# Mutating a minibinder against a Parabacteroides DUF4369 protein

The target is a DUF4369 domain-containing protein from Parabacteroides.

Target sequence: MKRFYLFLSILFLTIFMSSCSNDPSNPSPEEGYSKLIIKAETKSANEPTEEIIFTGDDILWFNGTTKEIRFKDNYYQQNSISLYANIKFYLDDKYLFSTLTRVSDVNSQIFNSPVFYYSIIENKFFINDGYPDIAVLGSLTEIQKIRDENMQAIANEWDKFIGYMKKVNKYKE

Starting minibinder: MTLKEILDILFSIMKILKDELQKVRAMPPSKENEKREKRLVKEFRKVSKIYFRLLYIYIKLEEAKQ

Here is the predicted structure of the unmutated complex.
């Protein structure tokens, strides 16, 4: 009787400790509770409201080299982007920065500040330092200097966004 | 022909290529449709580069008049 309970206790403890191992699909509460939220203002019939456009959970990854952001499925439709002039990024209820919004390949404008856009031709979403990509503009140093200055104005907040993406293992290069 | 007129033509070509691309993407998958899609994307990229580089020049010229 006593030896049997001792073996059961050891076995239960071994199973419990194995079940309590750090499972990648069940992160620690502190790591799993950081919240990236993206909002935009939309105009209702009576008054403007802010609505959540997407969250960090909707993102598969962000590539810091290509500036591509990939969502779960084709989450964000081209027409939804055209309803907004800009979007706002929040981390843990703290405002970080805003970007312009754009559906590319349909409008004839150049922007030299941060832009969230959907490229119809590439069928991809991007968060870049301007629109169109600098390579389309011949990689002109004059334009890139302006874009670098505008990114520098939000550098600390941008670094927090990148830090979040790295922390949740959704950052690529 | 003026620079503005050239830009308008290039933009119209880009719209035509984009519309044709969306039609091809709505077709059933096939090797022929994939090849056509890739060709349309390549042509759009070529026209887009010319368009935006001329647009930048146009914007700079208009700024110089002010």
């Amino acid at each position: 009787m006593k030896r049997f309970y001792l073996f059961l206790s050891i076995l239960f403890l071994t199973i419990f400790m194995s079940s309590c191992s750090n499972d990648p699909s069940n992160p620690s509460p502190e790591e799993g509770y950081s919240k990236l939220i993206i909002k935009a203002e939309t105009k209702s019939a009576n008054e403007p409201t802010e609505e959540i456009i997407f969250t960090g959970d909707d993102i598969l990854w962000f590539n810091g080299t290509t500036k591509e952001i990939r969502f779960k499925d084709n989450y964000y439709q081209q027409n939804s982007i055209s309803l907004y002039a800009n979007i706002k990024f929040y981390l843990d209820d703290k405002y970080l920065f805003s970007t312009l919004t754009r559906v590319s390949d349909v409008n004839s404008q150049i922007f030299n500040s941060p832009v969230f856009y959907y490229s119809i031709i590439e069928n991809k979403f991007f968060i870049n330092d301007g629109y169109p990509d600098i390579a389309v503009l011949g990689s002109l140093t004059e334009i890139q200097k302006i874009r670098d200055e505008n990114m520098q104005a939000i550098a600390n907040e941008w670094d927090k966004f990148i830090g979040y993406m790295k922390k949740v293992n959704k950052y690529k290069e | 022909m003026t620079l503005k007129e050239i830009l308008d033509i290039l933009f119209s070509i880009m719209k035509i290529l984009k519309d044709e691309l969306q039609k091809v993407r709505a077709m059933p998958p096939s090797k022929e449709n994939e090849k056509r899609e890739k060709r349309l994307v390549k042509e759009f990229r070529k026209v887009s580069k010319i368009y935006f580089r001329l647009l930048y020049i146009y914007i700079k010229l208009e700024e110089a008049k002010q």

All structures and effects on binding described here are computer predictions, not measurements.

## Aromatic and polar contacts along the two helices

The first candidate carries F52Y, in the binder's second helix, and ranks about level with the starting design. Phe52 rests against the target's Ile110, Tyr131, Pro132 and Val136. Tyrosine keeps the Pro132 and Val136 contacts and hydrogen-bonds to Tyr131 and the Asn107 backbone, but leaves Ile110. The target's Ser108 also trades binder Tyr51 for Leu55 as a partner. These gains and losses may cancel, and the start remains the running best.

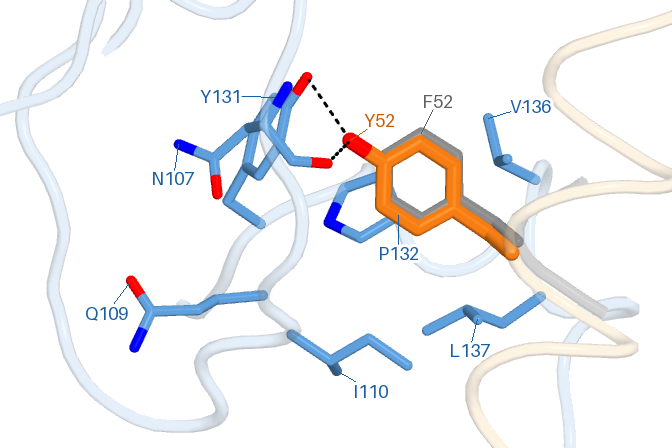
F52Y beside target Asn107, Ile110, Tyr131, Pro132 and Val136, with the old side chain gray, the new one orange and target residues blue. These views use one predicted model apiece and draw its polar contacts as dashes; the discussion ignores those that don't recur across predictions.

R25A, in the first helix, ranks far lower. Binder Arg25 hydrogen-bonds to the backbone of target Ile120 and Ile121, which alanine's methyl group cannot do. No reliable bound arrangement emerges for this candidate, suggesting that those bonds help fix the helix in place.

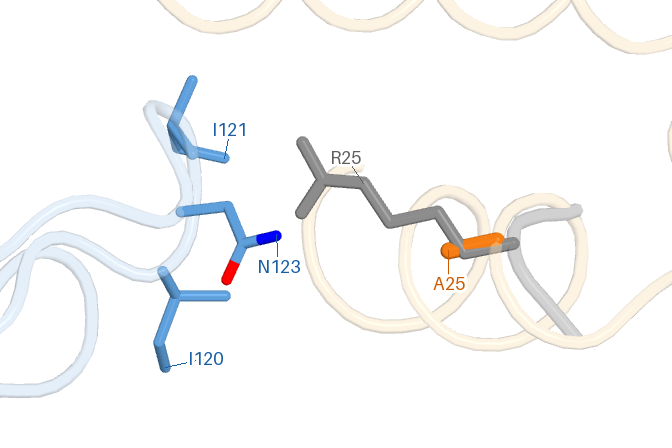
R25A superimposed on the earlier design's pose, near target Ile120, Ile121 and Asn123.

With F44R, in the second helix, the candidate drops far below the running best. Binder Phe44 lies against target Ile121, one hydrophobic side chain on another. The mutant cannot be placed with confidence, plausibly because a flexible, charged arginine is a poor substitute for a ring on this greasy surface.

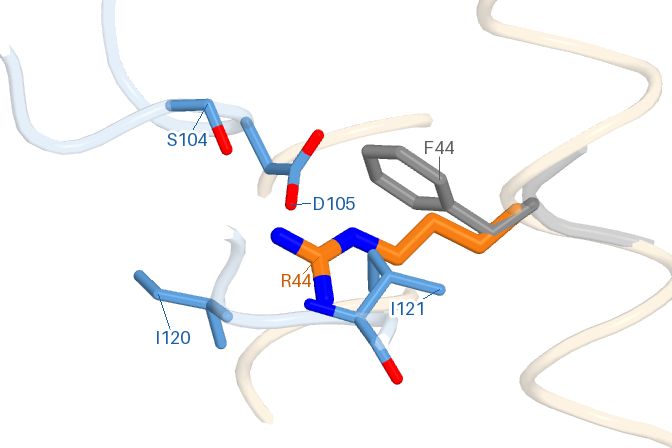
F44R overlaid on the earlier pose, with target Asp105, Ile120 and Ile121.

F11Y leaves the ranking essentially unchanged. In the binder's first helix, Phe11 covers the target loop residues Val106, Asn107 and Ser108. Tyrosine retains only Ser108, while binder Lys18 picks up target Ile121. The hydroxyl seems tolerated but finds no bonding partner on the target, and Phe11 stays.

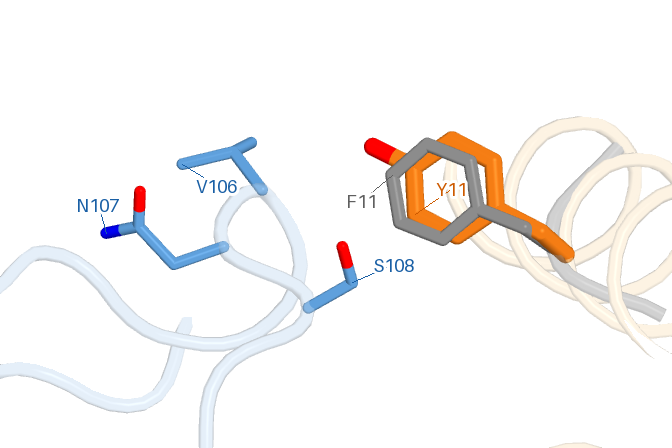
F11Y next to target Val106, Asn107 and Ser108.

## The Ile120 and Val136 patches

The next candidate combines K18E and R53Y, and ranks lower. In the first helix, Glu18 keeps lysine's contact with target Ile120, adds Val106 and hydrogen-bonds to Ser104. In the second, Arg53 had bonded to the backbone of target Ala135 and Val136 and leaned on Leu137; tyrosine gives all this up for Leu140. Binder Leu55 also gains target Ser108. The lost backbone bonds are a reasonable suspect, but the two mutations cannot be judged separately here.

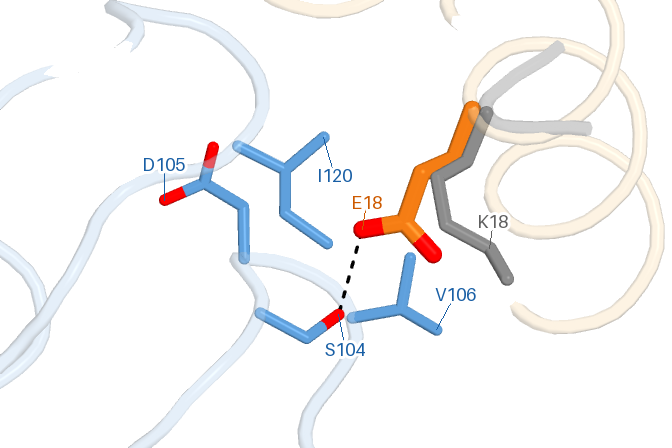
K18E among target Ser104, Asp105, Val106 and Ile120.

F52V falls far down the ranking. Valine is hydrophobic, but probably too short to span the target surface from Ile110 to Val136 as the binder's Phe52 does, and the prediction yields no dependable complex. Since tyrosine is tolerated, the position appears to need a large ring.

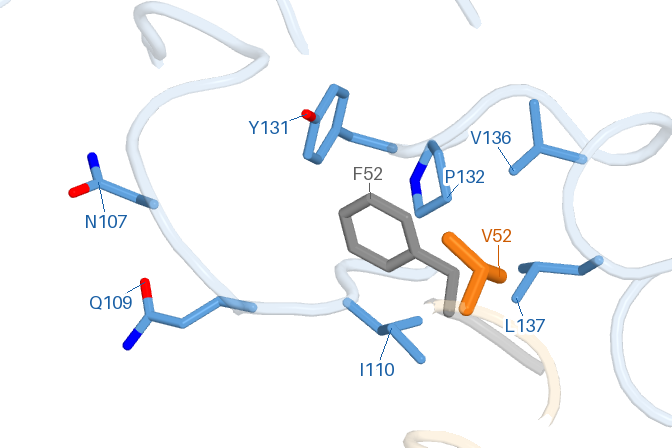
F52V placed on the earlier pose, facing target Ile110, Tyr131, Pro132 and Val136.

Tried alone, K18N ranks below the running best. Binder Lys18 sits against target Ile120, whereas asparagine only grazes Asp105, Ile120 and Ile121. Lysine has a stretch of hydrocarbon beneath its charge, and a short polar amide likely offers isoleucine less to pack against.

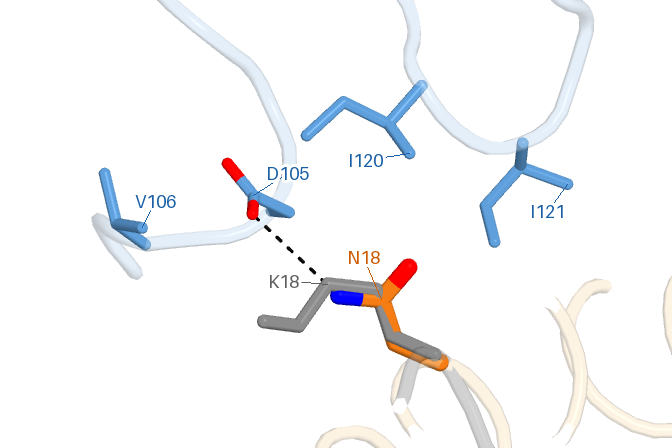
K18N near target Asp105, Val106, Ile120 and Ile121.

The R53I candidate also ranks lower. Isoleucine merely brushes target Val136, losing binder Arg53's backbone hydrogen bonds and its contact with Leu137. A hydrophobic stretch of sequence need not call for a hydrophobic partner: here much of what the target offers is backbone, which isoleucine's side chain cannot bond to.

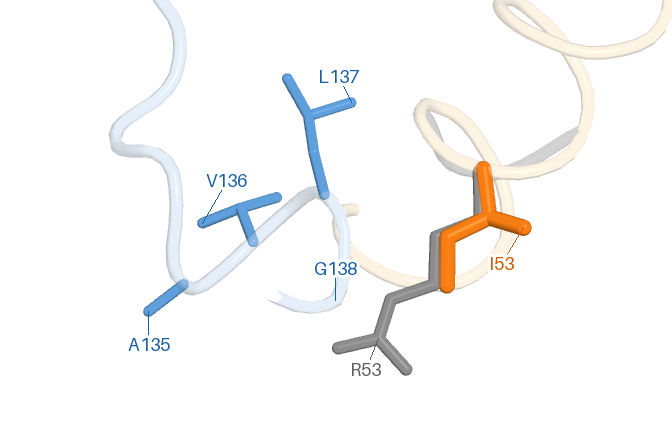
R53I opposite target Ala135, Val136 and Leu137.

Together, K49F and I59N, both in the second helix, lower the ranking. Phe49 meets target Val136 just as lysine did, and position 59 only skims target Ile110 before and after. Nearby, binder Arg53 loses its bond to the target's Ala135 backbone. That loss may account for the decline, though it cannot be assigned to either mutation.

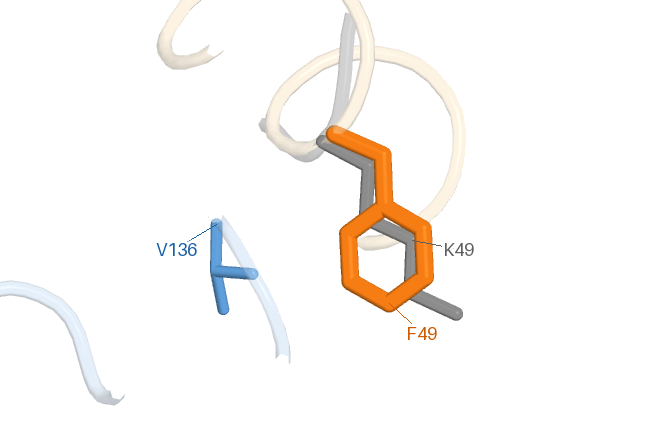
K49F beside target Val136.

A candidate with both F44Y and F52D ranks far lower. Its placement on the target is too uncertain to read new contacts from. Binder position 44 adds a hydroxyl near target Ile121, while position 52 exchanges the ring lying on Tyr131, Pro132 and Val136 for a small acid. The latter looks costly given the F52V result, but the share due to F44Y is unknown.

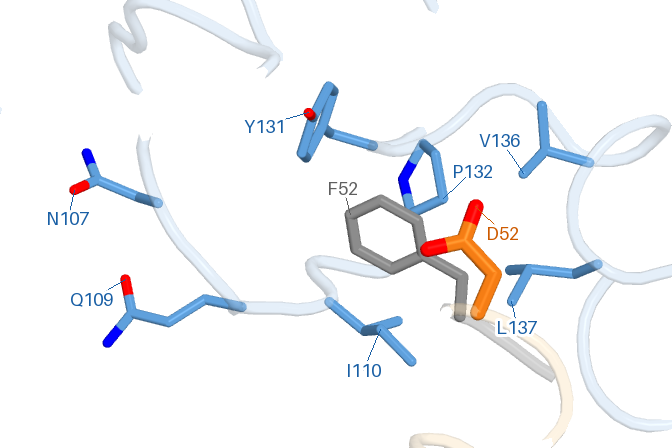
F52D mapped onto the earlier pose, with target Ile110, Tyr131, Pro132 and Val136.

## Around Val136 and Val106

K49P ranks higher and becomes the running best. Binder Lys49 lies against target Val136, while proline makes only slight contact with it, so the contacts do not explain the gain. Proline usually disrupts a helix because it lacks a backbone NH. A local change of shape might help here, but that is conjecture.

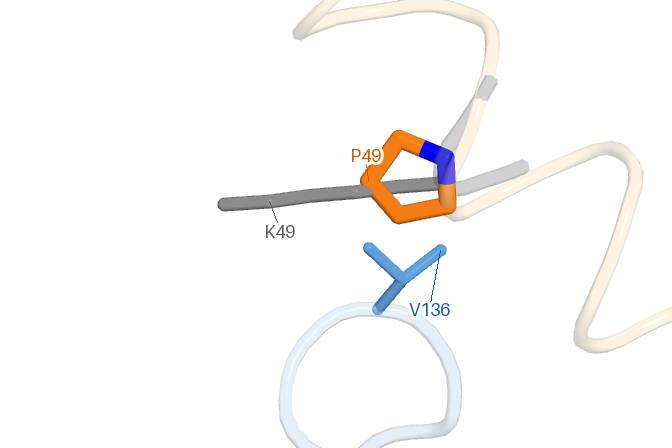
K49P beside target Val136.

Added to this design, K15Q ranks about the same. Lys15, in the binder's first helix, has no persistent target contact, and glutamine just brushes Val106. Removing a charge at this fringe position seems to matter little, and the mutation is not kept.

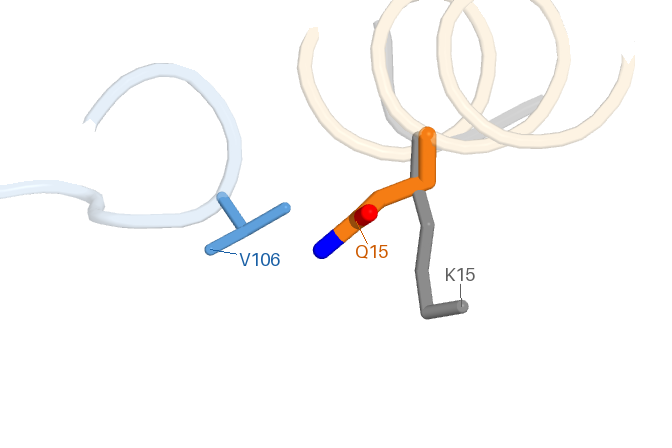
K15Q near target Val106.

R53K comes in lower than the running best. Binder Lys53 keeps the positive charge and the contact with target Leu137, but loses the backbone bonds to Ala135 and Val136. Every replacement tried here drops those bonds, which suggests that arginine's reach and its branched array of hydrogen-bond donors matter more than charge alone.

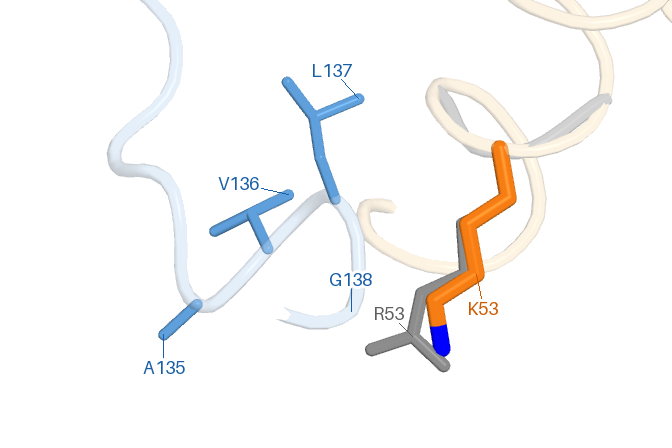
R53K opposite target Ala135, Val136 and Leu137.

Pairing Q22L with F52Y gives a candidate that ranks higher, and both mutations join K49P in the running best. In the first helix, Leu22 replaces a polar glutamine against target Ile120, a natural hydrophobic match. Tyr52 keeps phenylalanine's contacts with target Tyr131, Pro132 and Val136, and adds hydrogen bonds to the Asp105 backbone and to both backbone and side chain of Asn107.

Elsewhere, binder Met14 and Phe44 gain target Val106 and Phe11 gains Asn107, while Lys18 leaves Asp105 and Tyr51 leaves Ser108. F52Y alone was neutral in the starting design, so the benefit could come from Leu22, from tyrosine in its new Pro49 setting, or from both.

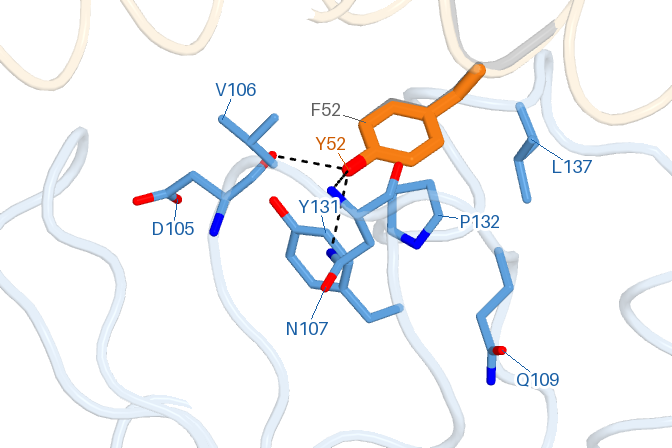
F52Y with target Asp105, Asn107, Tyr131 and Pro132.

K18V moves the ranking higher and is carried forward. Binder Lys18 now touches target Val106 and Ile120; valine instead settles against Ile120 and Ile121, and binder Lys15 picks up Val106. Read alongside K18N, this suggests that a short side chain can serve here if it is nonpolar, like the isoleucines it faces.

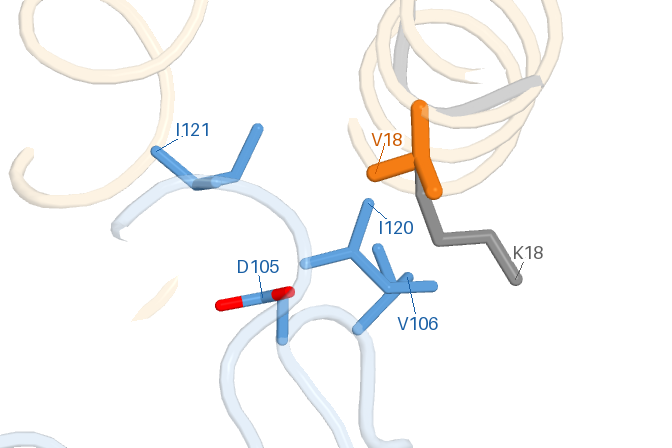
K18V among target Asp105, Val106, Ile120 and Ile121.

## The second helix and the target's Asp105–Ile110 loop

With L55F, the candidate ranks far below the running best. Binder Leu55 rests on target Gln109 and Ile110. Phenylalanine keeps both and adds Ser108, and binder Tyr52 gains Ile110. Yet binder Lys15 and Phe44 lose target Val106, and Pro49 loses Val136, on which it now rests in the running best. The larger ring may act as a wedge, gaining contact locally while loosening the fit elsewhere.

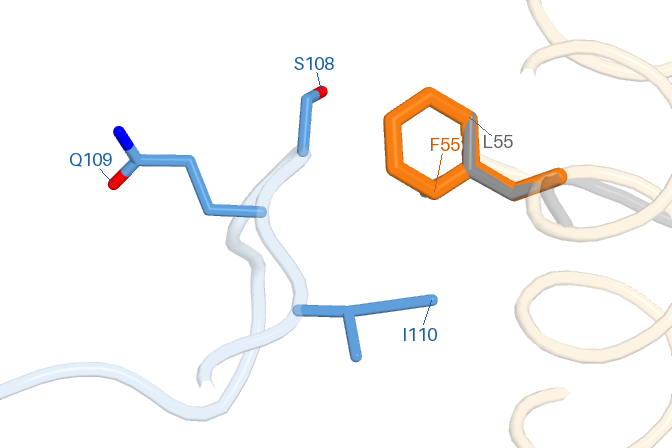
L55F with the previous binder superimposed on the new pose, beside target Ser108, Gln109 and Ile110.

P49M and Y51N together also rank far lower. Methionine has only glancing contact with target Val136, and Asn51 bonds to Ser108 in place of tyrosine's bond to the Asn107 backbone. Binder Tyr52 gains target Ser108 and Ile110, but in the first helix Met14 and Lys15 lose Val106, and Val18 loses Ile121. The binder seems to shift at that helix's expense, and either mutation could be responsible.

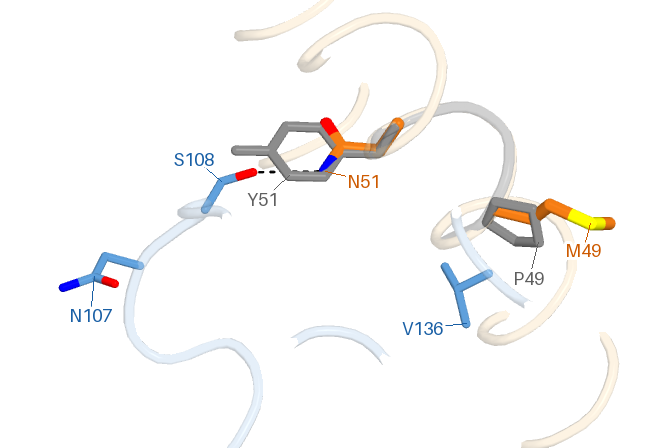
Y51N and P49M with target Asn107, Ser108 and Val136.

F44M ranks lower. Binder Phe44 spans target Asp105, Val106 and Ile121, whereas methionine reaches only Ile121. The first helix again loses its Met14 and Lys15 contacts with target Val106 and its Val18 contact with Ile121. Binder Tyr51 gains target Ser108 and Tyr52 bonds to Tyr131, apparently without making up the difference. A broad, rigid ring probably bridges this site better than a flexible chain.

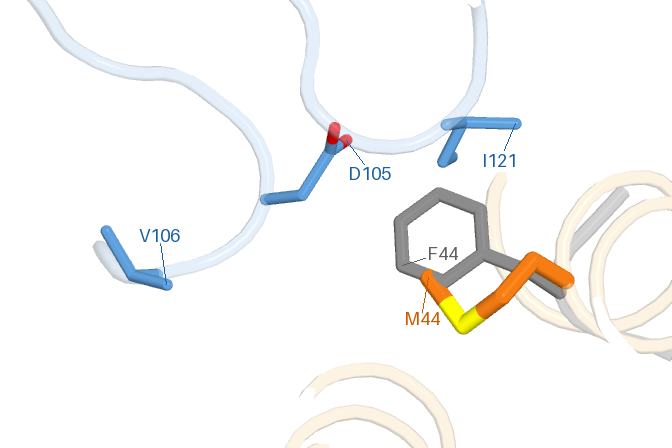
F44M facing target Asp105, Val106 and Ile121.

## What the predictions favor

The best design overall carries K18V, Q22L, K49P and F52Y. It ranks far higher than the start, and its interface is predicted with confidence.

Final sequence: MTLKEILDILFSIMKILVDELLKVRAMPPSKENEKREKRLVKEFRKVSPIYYRLLYIYIKLEEAKQ

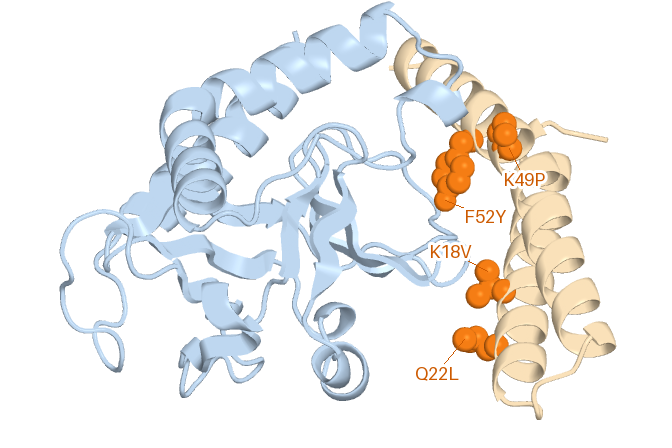
The final complex, with the target pale blue, the binder pale orange and the side chains that differ from the start shown as orange spheres.

The predictions favor nonpolar side chains around the target's Ile120 and Ile121: binder Val18, Leu21 and Leu22, with Phe44 bridging to Val106. They also favor two arginines that bond to target backbone, Arg25 at Ile120 and Ile121, and Arg53 at Ala135 and Val136. Binder position 52 appears to need an aromatic ring against target Tyr131, Pro132 and Val136, with tyrosine able to bond to the Asn107 loop as well. Leucine is preferred to phenylalanine at 55, and proline to lysine at 49, the latter for unclear reasons.

Binder Tyr56 contacts target Ile110, Leu140 and Ile143 and bonds to Glu142, while Arg45 and Lys60 form salt bridges with target Glu122 and Glu142 respectively. These three were never mutated, so their importance is untested.

For predicted binding, avoid replacing either backbone-bonding arginine, even with lysine at 53. Avoid shrinking the ring at 52, trading Phe44 for a charged or flexible chain, placing a short polar residue at 18, or enlarging 55 to phenylalanine. Extra contacts at a mutated position can come with losses across the rest of the interface.